The target was a nucleotidyltransferase domain-containing protein from a Candidatus Pacearchaeota archaeon.

Target sequence: MSKKIPNIEKILDFKEFLDDIVLVTGSYANNKQTSKSDIDLVIITKEDPFKKQKLIDNLTSLFLPKFHPIVISYKDFIEMLLDTKENYGKEIFKNRLLFRNSRRYYELIKEAVKNGFRG

Starting nanobody (VHH), numbered sequentially along the chain: QVQLVESGGGLVQAGGSLRLSCAASGFKSKYYYLYWYRQAPGKEREWVAAIITFTGSTEYADSVKGRFTISRDNAKNTVYLQMNSLKPEDTAVYYCYVQDFREYWGQGTQVTVSA

Computed backbone of the complex, before any changes:
């Protein structure tokens, strides 16, 4: 709420993402964006990530600043947190700005912790 | 620097098979979406198949289900498209496309299916 991300409300108003976790990572999430920065958008869903990826790509394709959206399933996000190697699930954990369903996000973190994730 | 290199295209008779490869390098992690698209002359580029390389989850366009199989070899950082029961309408330039907060396209490889 305190931070405005250009065009984020158009994504939040799109009913197909109502039940999904919506967050931003990268420079917009840690206040280091410039006028040339792209927006790294993440949608975490319990539904089909391939279908959702196509939807968000189409929705954001003409936005300025440019969005780089990635859709991740709940299962894959937890698996990325539990992996021993660097990956962008761990980068999301370290640097995110949540816009929708933050309770579900922290439930996923709690599940990962239960299975060995230490942060 | 991320690089994508397709190979394996060629000329084949209808009913035949080809295996396309997309060799990917320069990615930070094993998690990315890799898609196969194709573009026939005079037509728009269309999606064919996709894989999430971390988990191996796959999806196919209805027009290729049961005939095409996408797979991966993470040791070689390579994704394959096995194309069986090829039809003349499968003739196109096939592109691999990777999505990892950035978008990357390969150069394309020609597949031609003769009657």

All structures and binding effects described here were computed rather than measured, so however plausible, they remain predictions.

In the first round, E103H in the binder's CDR3 was predicted to bind worse than the starting design, which remained the template. E103 had formed a salt bridge with target K66. A mostly neutral histidine cannot supply that negative charge, which may explain the loss, although the variant could not be placed reliably on the target.

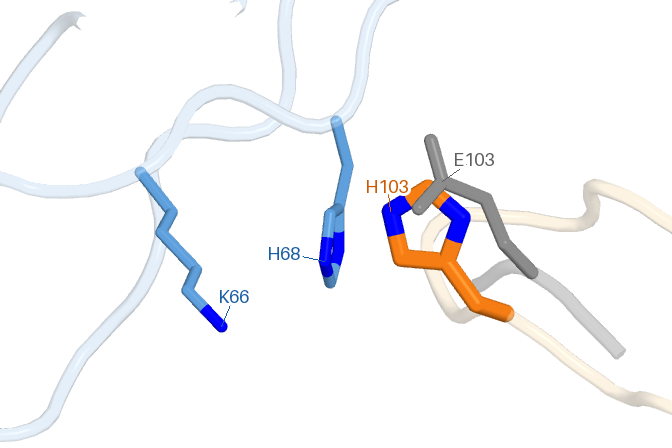
E103H beside target K66 and H68, with the old side chain in gray, the new one in orange and target residues in blue. Only one of the repeated predictions is pictured each time, with dashes for its possible hydrogen bonds; a bond that most other predictions lack is treated as absent in the text.

With Y33K/R102E/E103T, predicted affinity fell steeply, and the template was kept. In CDR1, Y33 had rested against target F50 and hydrogen-bonded to the backbone of target V71. In CDR3, R102 had only grazed target H68, while E103 held the salt bridge. No dependable binding mode emerged, and the three substitutions could not be judged separately.

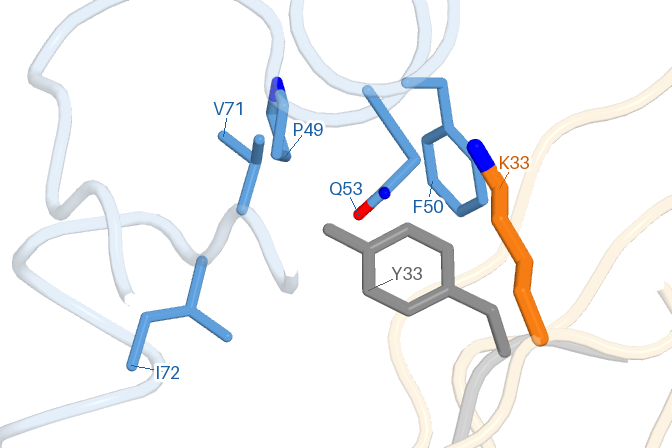
Y33K with target P49, F50, Q53, V71 and I72.

Y33K alone scored below the template and was dropped. Its placement was also uncertain, but lysine has neither a ring to lay against target F50 nor a hydroxyl for the V71 backbone, so it probably suited the site poorly. The loss was smaller than in the previous round, suggesting that the CDR3 substitutions had added a cost of their own.

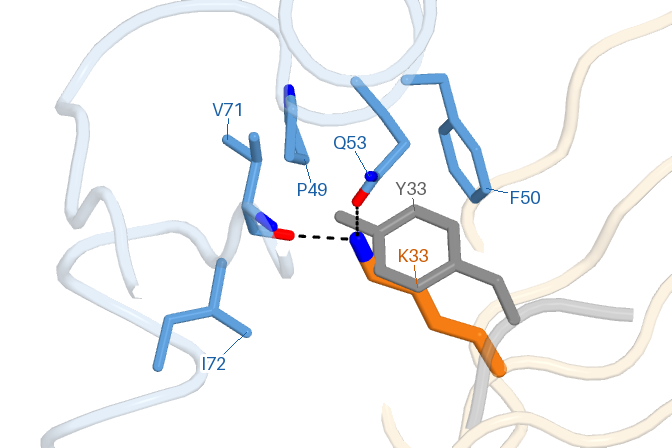
Y33K on its own, near target F50, V71 and I72.

Predicted affinity increased with Y32I in CDR1, and this design became the template. The tyrosine had made no consistent contact, whereas isoleucine packed against target M80 and Y88. A compact, branched hydrocarbon apparently fitted this nonpolar patch better than a long aromatic side chain.

The rest of the loop adjusted too. Binder K30 gained a salt bridge with target D83 and a backbone hydrogen bond with target E86, binder S29 moved from target N87 to E86, and binder Y31 lost its contacts with target D76.

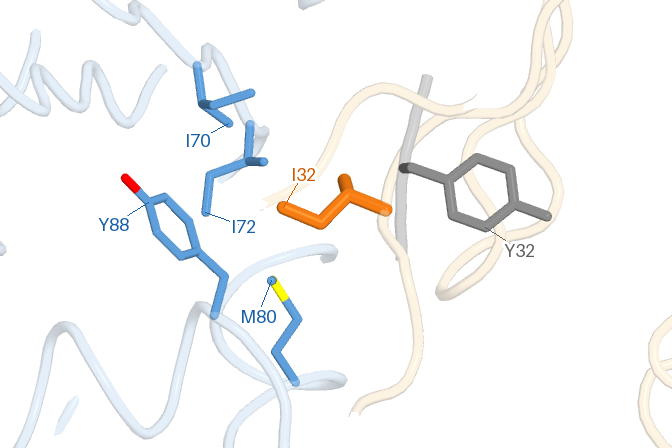
Y32I among target I70, I72, M80 and Y88.

The next round, F54I/T55R/F101W, was predicted to bind far worse and was not carried forward. In CDR2, F54 had covered target E79, M80, D83 and N87, while T55 had touched target K75 and hydrogen-bonded to D76. In CDR3, F101 had lain against target Y88 and E91. The variant had no trustworthy pose. Losing a ring, placing arginine near a target lysine and enlarging a packed aromatic were all possible causes.

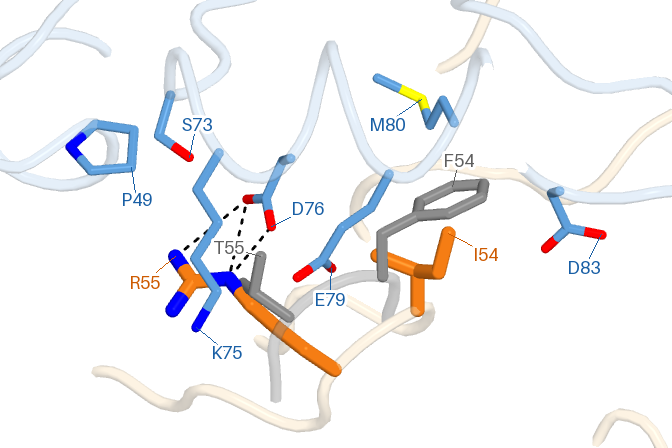
F54I and T55R with target K75, D76, E79, M80 and D83.

K30N in CDR1 left predicted affinity about the same, so the template kept its lysine. Asparagine gave up the bonds to target D83 and E86 and only brushed E86 and Y88. Elsewhere, binder Q99 and D100 gained hydrogen bonds to target D57 and Y88 respectively, while binder I52, D100 and F101 each lost a contact. Either these shifts balanced out or the salt bridge had been worth little.

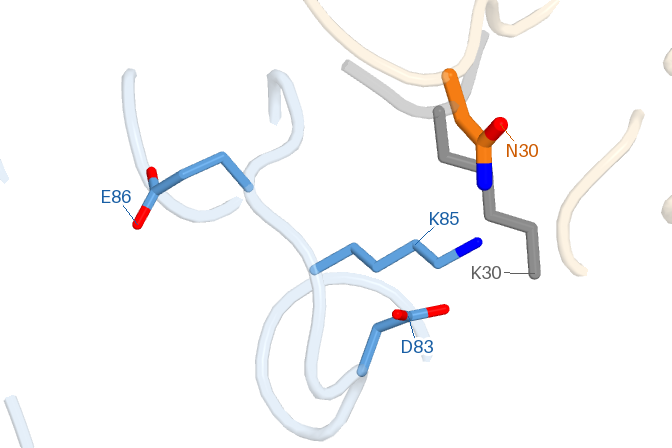
K30N near target D83, K85 and E86.

S29T, also in CDR1, scored level with the template and was set aside. Serine and threonine both leaned on target E86, and the extra methyl group found no new partner.

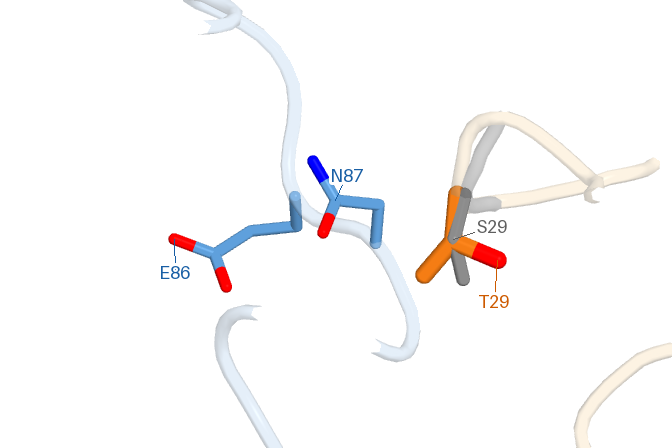
S29T next to target E86 and N87.

When Q99K was made in CDR3, predicted affinity rose, giving a new template. Glutamine had packed against target I70. Lysine preserved that contact and added a salt bridge with D57 on a target helix. Its shape probably suited the site, with a hydrocarbon stem to lie along the isoleucine and a positive tip to reach the carboxylate.

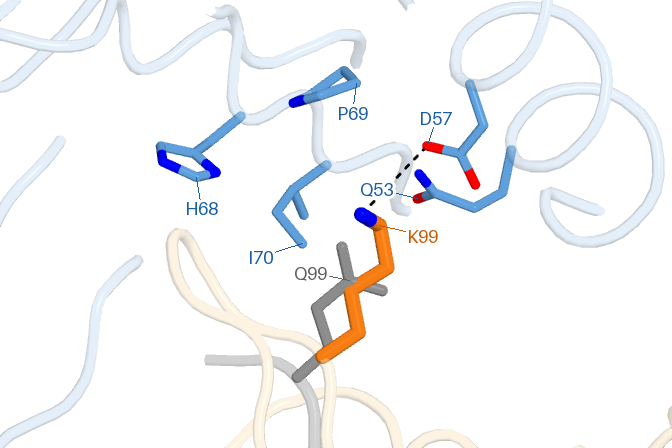
Q99K with target Q53, D57, H68, P69 and I70.

I52K/F54D/T55I in CDR2 scored far below the template and was discarded. Binder I52 had packed against target P49, F50 and D76, F54 against the patch around target M80, and T55 had hydrogen-bonded to target D76. The variant's position could not be modelled with confidence. Two hydrophobic residues had become charged, including an aspartate where target E79 and D83 might repel it, and a hydroxyl was gone. Any of these could have contributed.

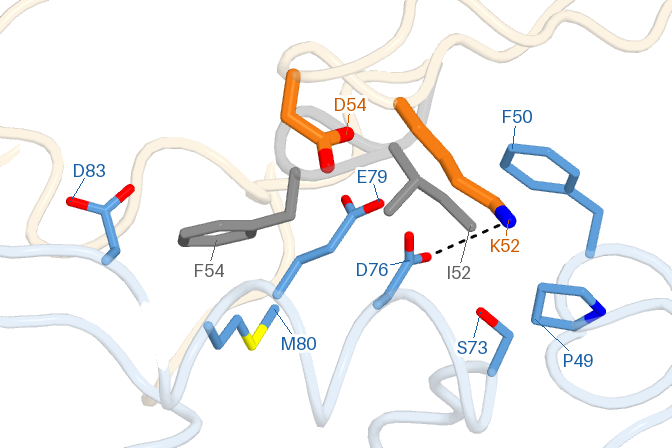
I52K and F54D with target P49, F50, D76, E79, M80 and D83.

A large decrease in predicted affinity followed S29I/I32V/F54I, and the template stood. In the binder, S29 had touched target E86, I32 had met target M80 and Y88, and F54 had also covered M80. Again no reliable complex was obtained. Trimming both residues around that methionine may have left it poorly packed. Every variant lacking F54 had scored far lower, but each had carried other substitutions as well.

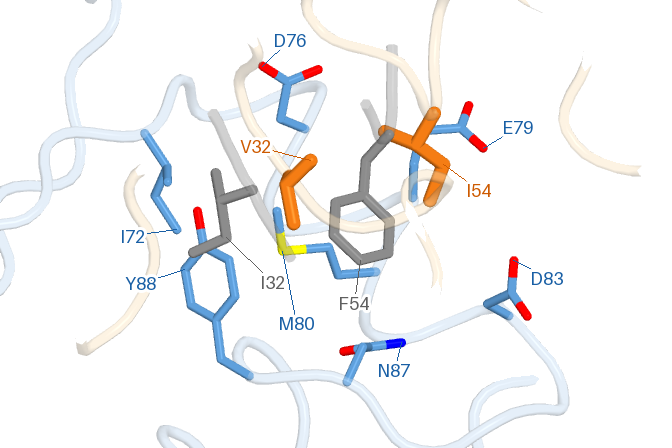
F54I and I32V around target E79, M80, D83, N87 and Y88.

S29F/T55S/S57A was predicted to bind better and was adopted as the template. Where binder S29 had reached only target E86, phenylalanine spread across E86, N87, Y88 and E91. In CDR2, S55 hydrogen-bonded to target D76 through its backbone, and A57 touched target F50 as the serine had.

Binder Y33 also gained a hydrogen bond to the backbone of target P49, and binder F54 picked up target D76. Binder I52 lost its contact with D76, and K30 lost its bonds to target D83 and E86. The broad packing of F29 was a plausible source of the gain, but no variant isolated it.

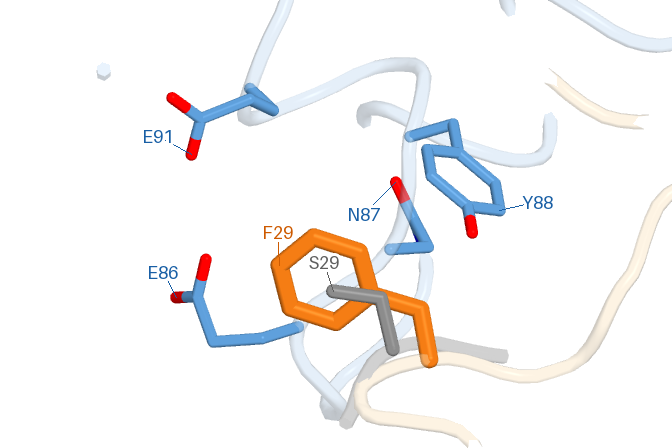
S29F with target E86, N87, Y88 and E91.

Predicted affinity was essentially unchanged by D100T in CDR3, which was not retained in this round. Aspartate had both packed against target Y88 and hydrogen-bonded to it. Threonine kept only the packing, while binder K99 gained contact with target I70. The hydrogen bond therefore seemed dispensable.

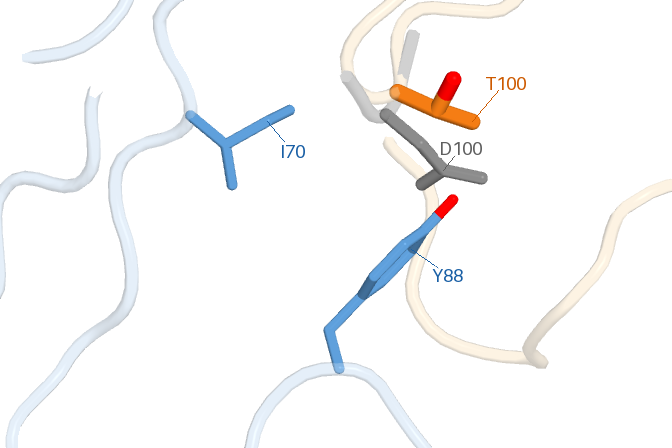
D100T beside target I70 and Y88.

A57D in CDR2 scored about the same as the template, and alanine stayed. The aspartate still touched target F50 but brought its negative charge close to target D76, and binder F29 lost contact with target E86 and N87. These changes looked unfavorable, so the contacts did not explain the even result.

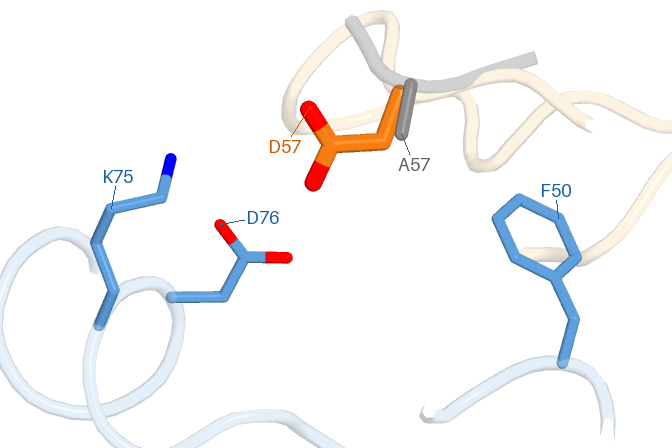
Binder A57D near target F50, K75 and D76.

Y33L/I51E/I52L lowered predicted affinity sharply and was dropped. Binder Y33 had hydrogen-bonded to the backbone at target P49 and V71 and packed against F50 and Q53. Leucine retained only the Q53 contact. In CDR2, position 51 merely skimmed target F50 before and after, and L52 kept target P49 and F50 while adding D76.

The loss of the tyrosine's contacts was the most visible damage and agreed with the Y33K result. However, position 51 usually points into a nanobody's core, so a charge there could also have disturbed the fold.

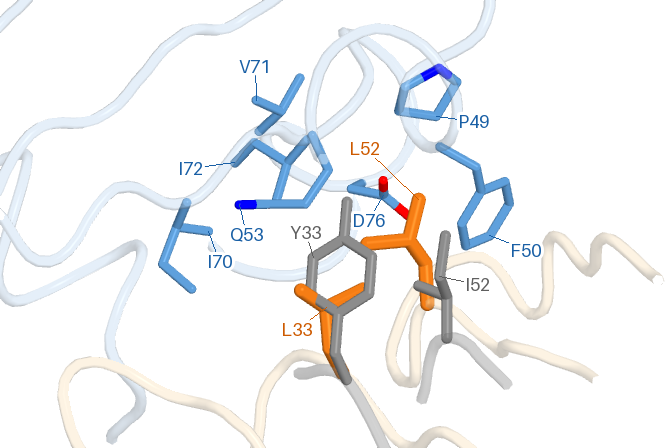
Y33L and I52L with target P49, F50, Q53, V71 and D76.

A57V made no appreciable difference to predicted affinity, leaving the template as it was. Valine touched target F50 just as alanine did. Together with A57D, this suggested that binder position 57 lay at a tolerant edge of the interface, where somewhat larger side chains fitted but added little.

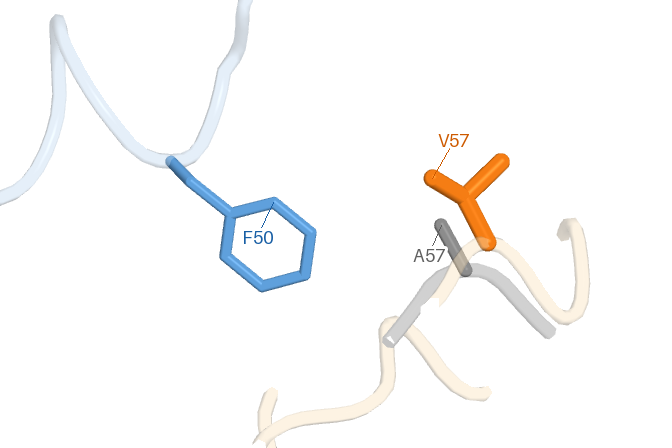
Binder A57V against target F50.

K30L/T53P/D100T scored above the template and replaced it. Binder position 30 made only glancing contact with target Y88 as either lysine or leucine, and position 53 in CDR2 had no steady partner before or after. T100 kept the packing on target Y88 without the hydrogen bond, and binder K99 gained contact with target I70.

These contacts did not account for the gain. Since D100T alone had been neutral on the same template, the other substitutions or the combination probably mattered. Proline may have stiffened CDR2 in a useful shape, but that was not tested separately.

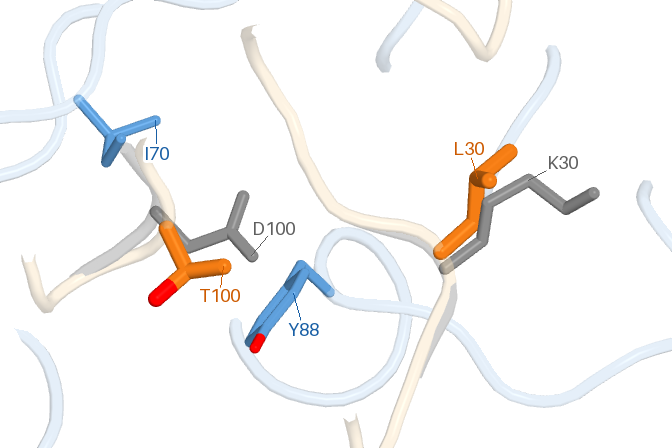
D100T and K30L with target I70 and Y88.

With L30S/I32F/A57T, predicted affinity fell a long way, and the template was retained. Binder I32 had packed against target I70 and Y88, but phenylalanine met target H68 instead, and the whole nanobody shifted. Binder F29 lost target E86, N87 and Y88, while binder Y31 took up contacts with N87, Y88 and E91. S30 made no steady contact, and T57 kept target F50 and added a hydrogen bond to target D76.

Positions 30 and 57 had tolerated other residues, and tyrosine had scored below isoleucine at 32. An oversized ring at 32 was thus the likeliest cause, though it was not isolated.

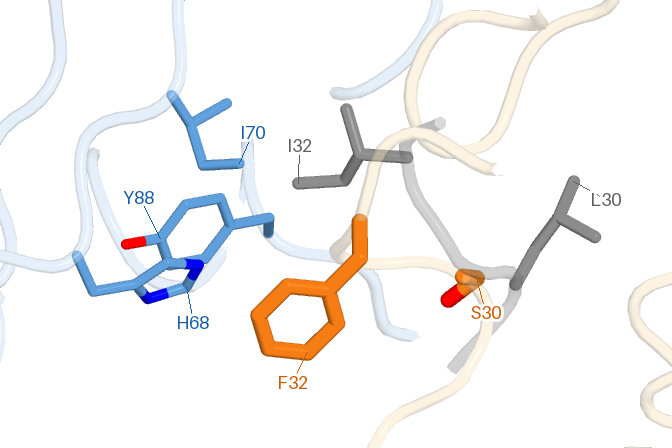
I32F and L30S with target H68, I70 and Y88.

The best design overall came from the K30L/T53P/D100T round and carried S29F/K30L/Y32I/T53P/T55S/S57A/Q99K/D100T relative to the start. It had a confidently modelled interface and was predicted to bind far better than the starting nanobody.

Final sequence: QVQLVESGGGLVQAGGSLRLSCAASGFKFLYIYLYWYRQAPGKEREWVAAIIPFSGATEYADSVKGRFTISRDNAKNTVYLQMNSLKPEDTAVYYCYVKTFREYWGQGTQVTVSA

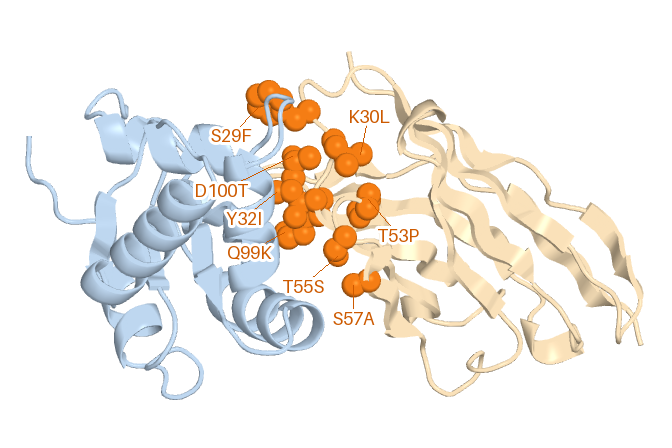
The whole final complex, with the target in pale blue, the binder in pale orange and side chains that differ from the start as orange spheres.

For this target, the predictions favored hydrophobic packing around two of its aromatic residues, Y88 and F50, supported by a few polar anchors. Around target Y88, they favored a compact branched residue at binder position 32, as in I32, which also met target I70. The best design flanked it with binder F29 over target E86, N87, Y88 and E91, and binder F101 against target T25, D40, V42, I70 and Y88, with a backbone hydrogen bond to H68.

At target F50, the predictions favored tyrosine at binder position 33, whose ring could pack while the residue hydrogen-bonded to the target backbone. Binder I52 lay alongside, and binder F54 covered target D76, E79 and M80. The clearest charge preference was lysine at binder position 99, paired with target D57. Binder R102 also paired with target D40 in the final model, and glutamate was preferred to histidine at 103. Binder positions 30, 57 and 100 tolerated some variety.

The predictions argued against aromatic bulk at binder position 32 and against giving up Y33 or E103. They also disfavored replacing F54 or putting charges at 51 and 52, although that evidence came only from combined substitutions.